Q: The target is the small ribosomal subunit protein bS20 from a Planctomycetota bacterium, and the binder is a nanobody, numbered sequentially along its chain.

Target: MPNSASAKKRDRQNEKRRVRNKARKTELKTIAKKVERAINDGNRDEAEMLYRRYAKRLDQAQSCSVLHKNAANRHKSRMAGKLHASLQAS

Starting design: QVQLVESGGGLVQAGDSLRLSCAASGRTDRILVMGWFRQAPGKERERVASIIIGIGDIDYADSVKGRFTISRDNAKRTLYLQMNTLKPEDTAVYYCAALASVDDHYWGQGTQVTVSS

A model of the two together, with the target as the first chain:
């Protein structure tokens, strides 16, 4: 069946959305790795800054429907567990 | 600089409830995590419960889940530990602790909780 002009427009818009969403997910993975490294290295100022940035990016991804609310909360909780562990008995 | 002062400890009987308070003062706007630790005589200090400020994520030690509840009053800058169904095994000095972005760890001086059979 021949493609319509509406179908071609939808295909272009779908590809643009796919590329944008992939970039957002890649940024989330990059920030998550930096948070984990900063926590593991004991760099608390960096870990706090990066955690706050990570949480902000998760909220943005939820707002744009890149992540479901439950997935965004799970990522925050998993990273939060690393922060809880950084508060240690002397 | 952050100062932490615990209160609310005491002697109670098994099964009783007790509420600990930790008043935070100083540069508290940078606190990332707060929590409660305890140390029984002859034992290592252990984490009981902690909360990440802002997001409110909470973690409990397995030995206190379902019995203890951590909470915070932002307006009073006070951290609480509600301890229900206390057992003799909960006998310890309880410490408030905080992790701030510009410093390592801050500790209170502790408050004694003693649970008799």

How does this design sit?

A: It lies against the target's C-terminal helix and tail. In the binder's CDR2, S50 and D57 hydrogen-bond to target H84, I52 rests against target A80, L83 and H84, and I55 meets target Y51. Binder V33, F37, L99 and H105 gather around target L87, while binder W107 reaches target A89. Every structure and outcome here is computed, not measured.

Q: What happens when the binder takes G35->Y, S101->L and D104->E?

A: A large predicted loss, with no reliable placement on the target. G35 only grazes target L87, and the other two have no steady contact. A tyrosine ring may not fit where glycine sits, but the changes are not separated.

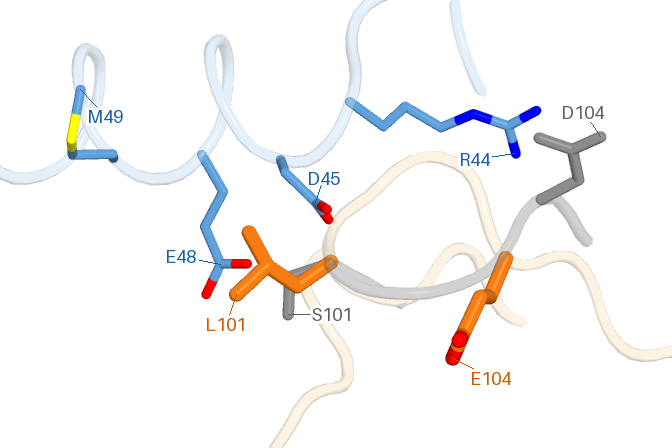
S101->L and D104->E near target R44, D45 and E48, with old side chains gray, new ones orange and target residues blue. Each close-up shows one of several predicted models, with close polar atoms joined by dashes; the text counts only contacts that most of the models share.

Q: How about I52->L, I58->L and H105->Q?

A: This candidate is superior by the score and becomes the incumbent. L52 keeps the hydrophobic contact with target A80, L83 and H84, and L58 still just brushes H84. Q105 retains contact with target L87 and a hydrogen bond to the Q88 backbone, but drops histidine's bond to the S86 backbone. These contacts don't explain the gain.

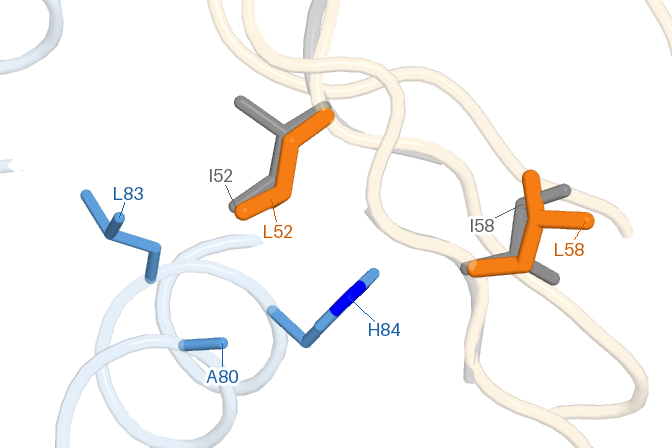
I52->L and I58->L with target A80, L83 and H84.

Q: And I31->L on its own?

A: The candidate is far inferior by the score, and its position becomes uncertain. In the incumbent, I31 hydrogen-bonds to target R44 through its backbone, which leucine could also do. Isoleucine's branching may help shape CDR1.

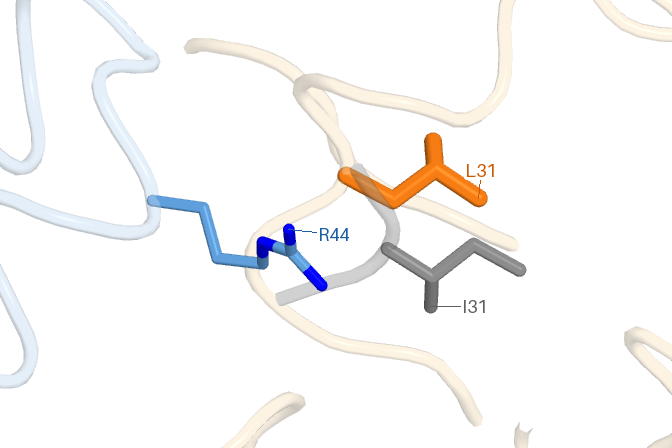
I31->L beside target R44.

Q: What do L52->Q, G54->S and Q105->N do?

A: They bring a large predicted loss and no dependable pose. Glutamine puts a polar group against target A80 and L83. Serine restricts the glycine backbone that bonds to target R52, and asparagine shortens the reach toward the target's Q88 backbone. Any of these could be responsible.

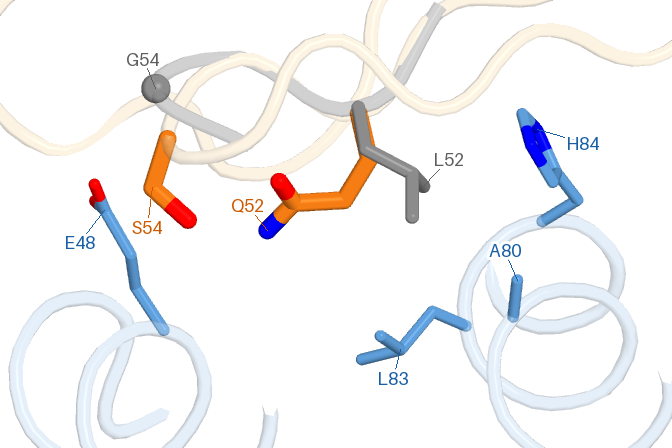
L52->Q and G54->S with target E48, A80, L83 and H84.

Q: Suppose the only change is S50->R?

A: The predicted loss is large, and the complex no longer settles. Serine's small hydroxyl hydrogen-bonds to target H84. Arginine is probably too long to make that bond or fit the space.

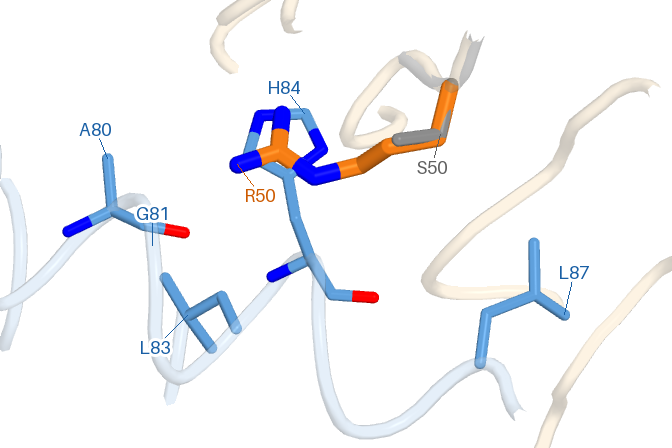
S50->R among target A80, L83, H84 and L87.

Q: What about D29->E, I51->G and L52->F?

A: That candidate is far inferior by the score, with no trustworthy pose. D29 and I51 only skim target R44 and H84, respectively. Glycine may loosen the strand leading into CDR2, or phenylalanine may crowd the patch at target A80 and L83 that leucine covers.

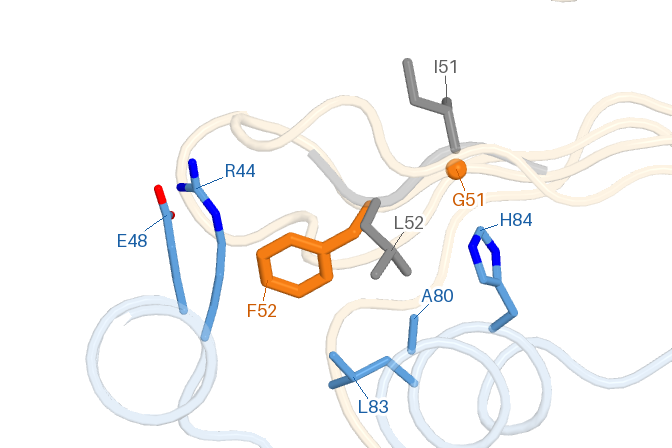
L52->F and I51->G with target A80, L83 and H84.

Q: How do I53->F, I55->L and D57->E fare?

A: They give a large predicted loss, leaving the placement unresolved. I53 lies at the edge of target E48, I55 leans on target E48 and Y51, and D57 touches target A80 and bonds to H84. Each change keeps its chemical class, so shape or length may be the problem.

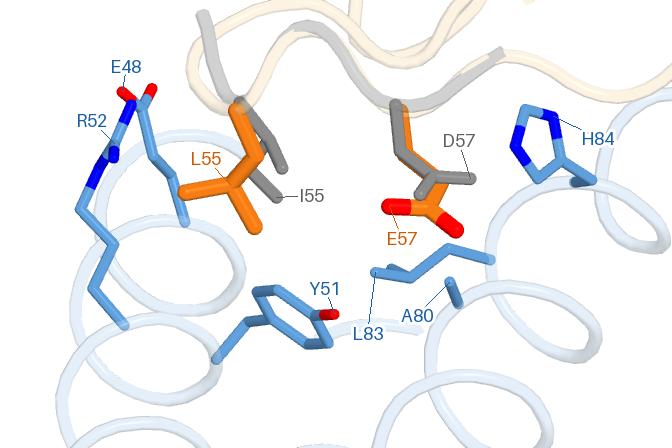
I55->L and D57->E with target E48, Y51, A80 and H84.

Q: And I31->V, L32->E and S50->N?

A: Far inferior by the score, with no stable arrangement predicted. I31 and L32 both engage target R44, and S50 bonds to target H84. Glutamate might seem a natural partner for arginine, but it sacrifices leucine's nonpolar surface, and the accompanying changes obscure its effect.

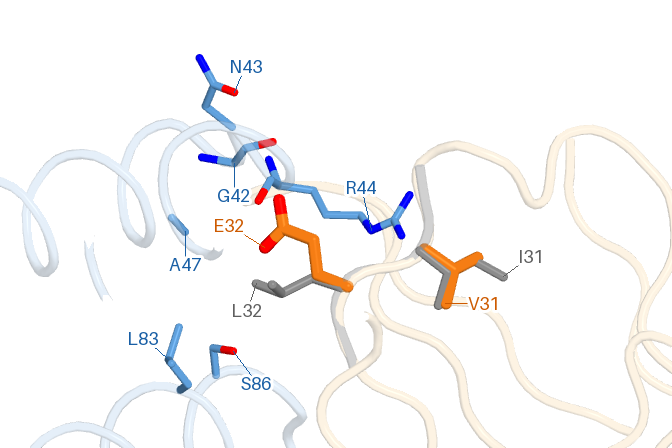
L32->E and I31->V near target R44, L83 and S86.

Q: What comes of I51->V, L52->A and I53->V?

A: A predicted loss. A52 only grazes target A80 and H84 and no longer reaches L83. V51 still brushes H84, while V53 has no steady contact. Binder V33 picks up target L83 and I55 trades target E48 for A80, but L32 loses target R44 and G54 loses its bond to target R52. The smaller side chains seem to let the binder shift.

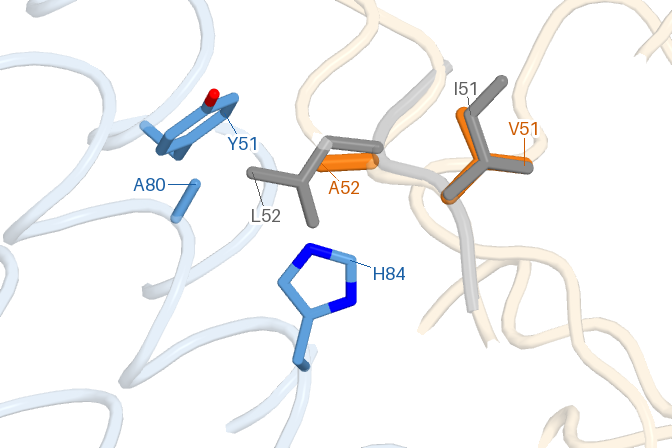
L52->A and I51->V with target Y51, A80 and H84.

Q: What does L32->P do alone?

A: It causes a large predicted loss, and the binder finds no convincing position. Leucine lies against target R44. Proline shortens that side chain and constrains the backbone, which could distort CDR1.

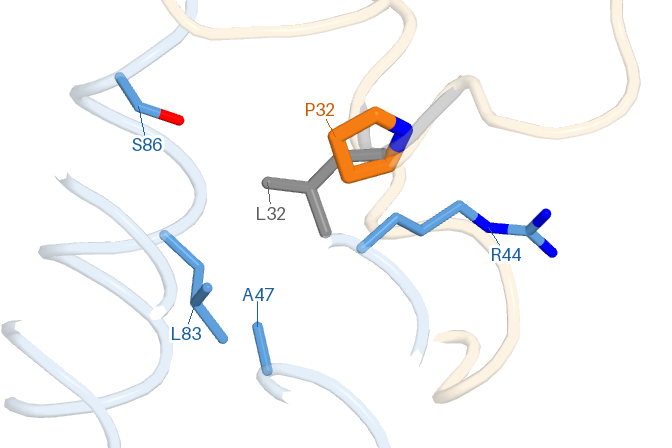
L32->P near target R44, A47, L83 and S86.

Q: How about L58->Y, A97->V and A98->V?

A: The candidate is far inferior by the score and cannot be placed reliably. A97 sits against target L87, A98 skims it, and L58 brushes target H84. All three grow, so crowding is plausible, perhaps around L87.

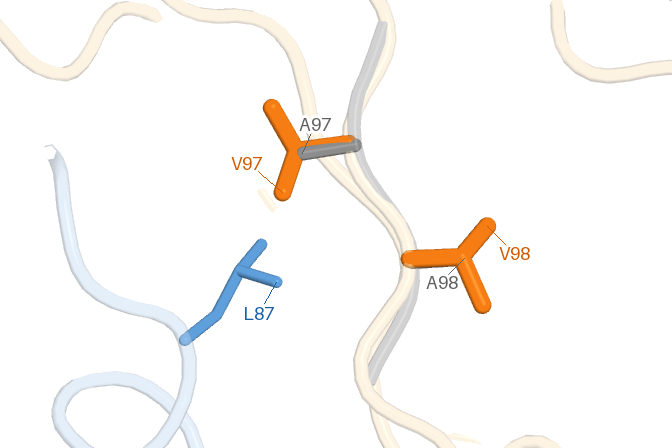
A97->V and A98->V beside target L87.

Q: And G35->I by itself?

A: A large predicted loss, with the pose in doubt. Glycine makes only faint contact with target L87, but its lack of a side chain may leave room for that leucine. This would also fit the earlier candidate with tyrosine here.

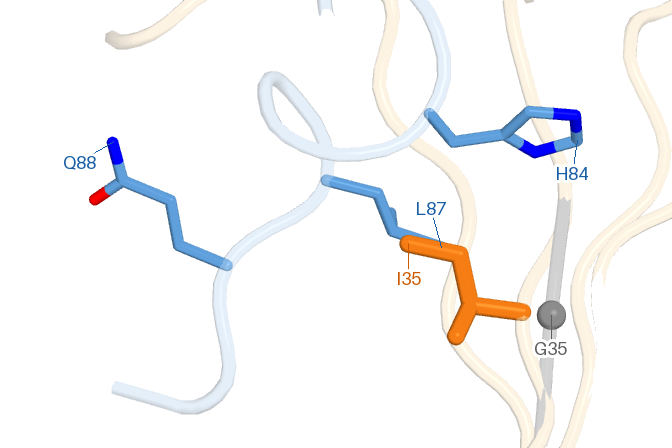
G35->I near target H84, L87 and Q88.

Q: What follows from I55->S, D59->Y and A98->P?

A: The result is far inferior by the score, without a credible pose. Serine gives up the nonpolar bulk facing target E48 and Y51, tyrosine enlarges a residue already against target H84, and proline may disturb the base of CDR3 near target L87. None can be singled out.

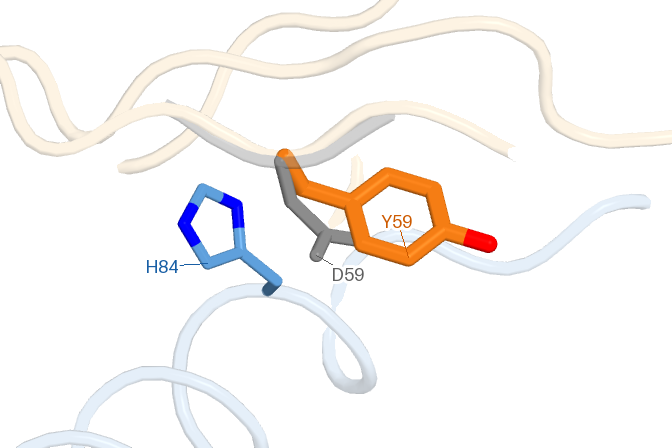
D59->Y beside target H84.

Q: What about D57->N, A100->R and V102->K?

A: A predicted gain, making this the incumbent. N57 keeps the hydrogen bond to target H84 without the negative charge, though it loses contact with A80. R100 lightly touches target G42 and R44, where alanine had no steady partner, and K102 extends valine's slight contact with target G42 to N40 and D41. The more positive binder may suit this acidic stretch, but the credit cannot be divided.

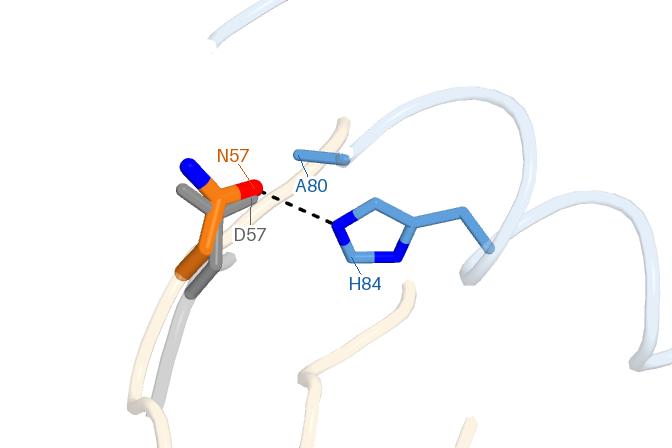
D57->N with target A80 and H84.

Q: How do S50->D, I51->N and L52->D turn out?

A: They are a large predicted loss, and no clear pose emerges. All three original residues touch target H84, I51 only faintly. Burying two carboxylates there, one replacing the leucine against target A80 and L83, is likely to be costly.

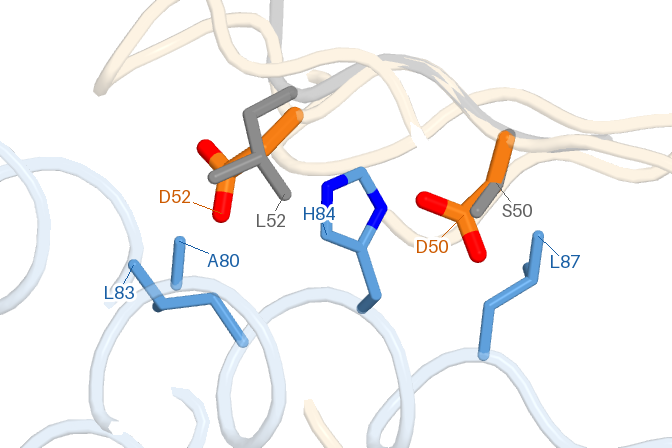
L52->D and S50->D with target A80, L83, H84 and L87.

Q: Suppose the change is V33->W?

A: The candidate is far inferior by the score, its placement unreliable. Valine makes a compact hydrophobic contact with target L87. Tryptophan is hydrophobic too, but probably too large for the space.

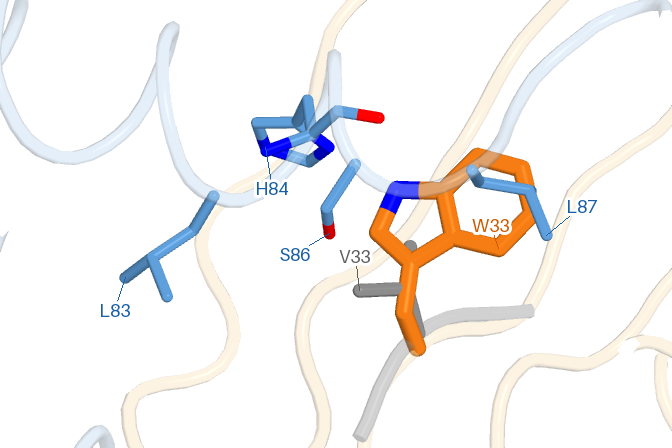
V33->W among target L83, H84, S86 and L87.

Q: And V33->H, S50->V and I51->Y?

A: The prediction is a large loss, with no settled complex. Histidine brings a polar ring toward target L87, valine removes the hydroxyl that bonds to target H84, and tyrosine adds bulk where I51 brushes H84. The result agrees with the single changes at 33 and 50 without isolating a cause.

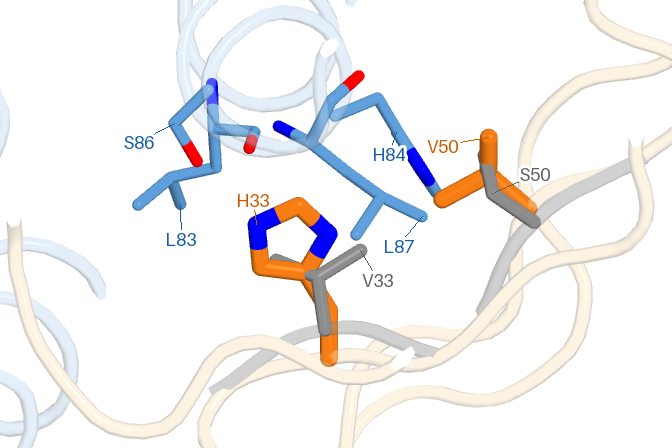
V33->H and S50->V with target L83, H84 and L87.

Q: What does L99->G do?

A: It is about level by the score, so the incumbent stays. Leucine rests on target S86 and L87, whereas glycine only grazes L87. That side chain apparently contributes little in this design, despite its contacts.

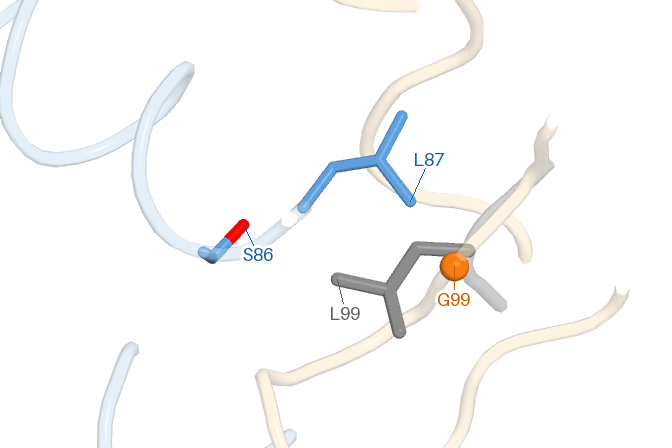
L99->G beside target S86 and L87.

Q: And D104->P?

A: A large predicted gain, and it becomes the incumbent. Neither aspartate nor proline has a steady target contact. Elsewhere, binder R30 gains target D45, L32 gains target E48 and L99 gains target R44, while I31 loses its backbone bond to R44 and L32 leaves target L83. The effect seems indirect: proline may stiffen CDR3 in a favorable shape, and removing a negative charge may also help.

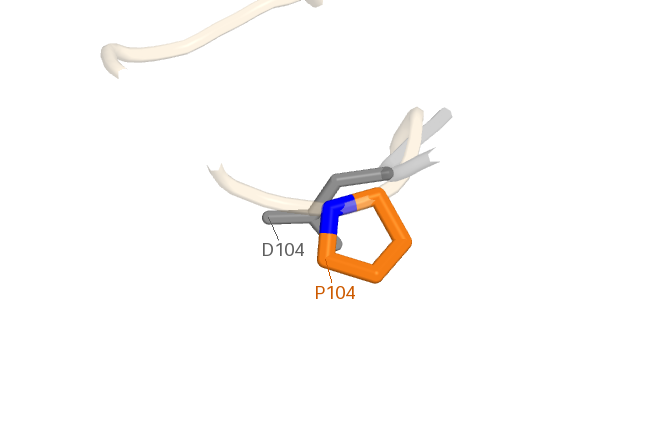
D104->P, with no target residue close enough to be drawn.

Q: Which design is best overall?

A: The one carrying I52->L, D57->N, I58->L, A100->R, V102->K, D104->P and H105->Q. It is far superior to the start by the score, and its interface is predicted with confidence.

Final design: QVQLVESGGGLVQAGDSLRLSCAASGRTDRILVMGWFRQAPGKERERVASILIGIGNLDYADSVKGRFTISRDNAKRTLYLQMNTLKPEDTAVYYCAALRSKDPQYWGQGTQVTVSS

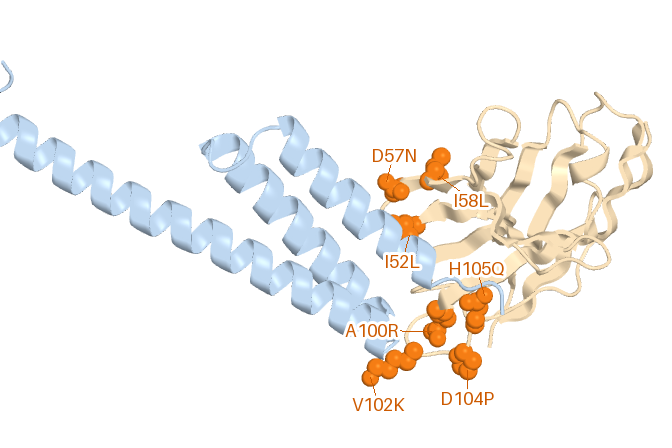
The whole final complex, with the target pale blue, the binder pale orange and the changed side chains as orange spheres.

Q: What does this target want from a binder?

A: Around target H84, the predictions favor compact hydrogen-bonding side chains, binder S50 and N57, with a medium aliphatic residue at 52 covering target A80 and L83. Binder G54 offers its backbone to target R52, and I55 lies against target E48 and Y51.

Target L87 is best met by close nonpolar contact from binder V33, F37 and A97, with glycine kept at 35. Binder Q105 bonds to the target's Q88 backbone, and W107 covers target A89.

At the target's R44 and D45, the favored design supplies a salt bridge from binder R30 to D45, nonpolar contact from L32 to R44, and hydrogen bonds from S101 and the D103 backbone. Proline at binder 104 appears to support the interface without touching it.

The predictions disfavor bulk at binder 33, 35 and 50, leucine at 31 and proline at 32. Polar, aromatic or very small residues at 52 also look unpromising, though those appear only alongside other changes.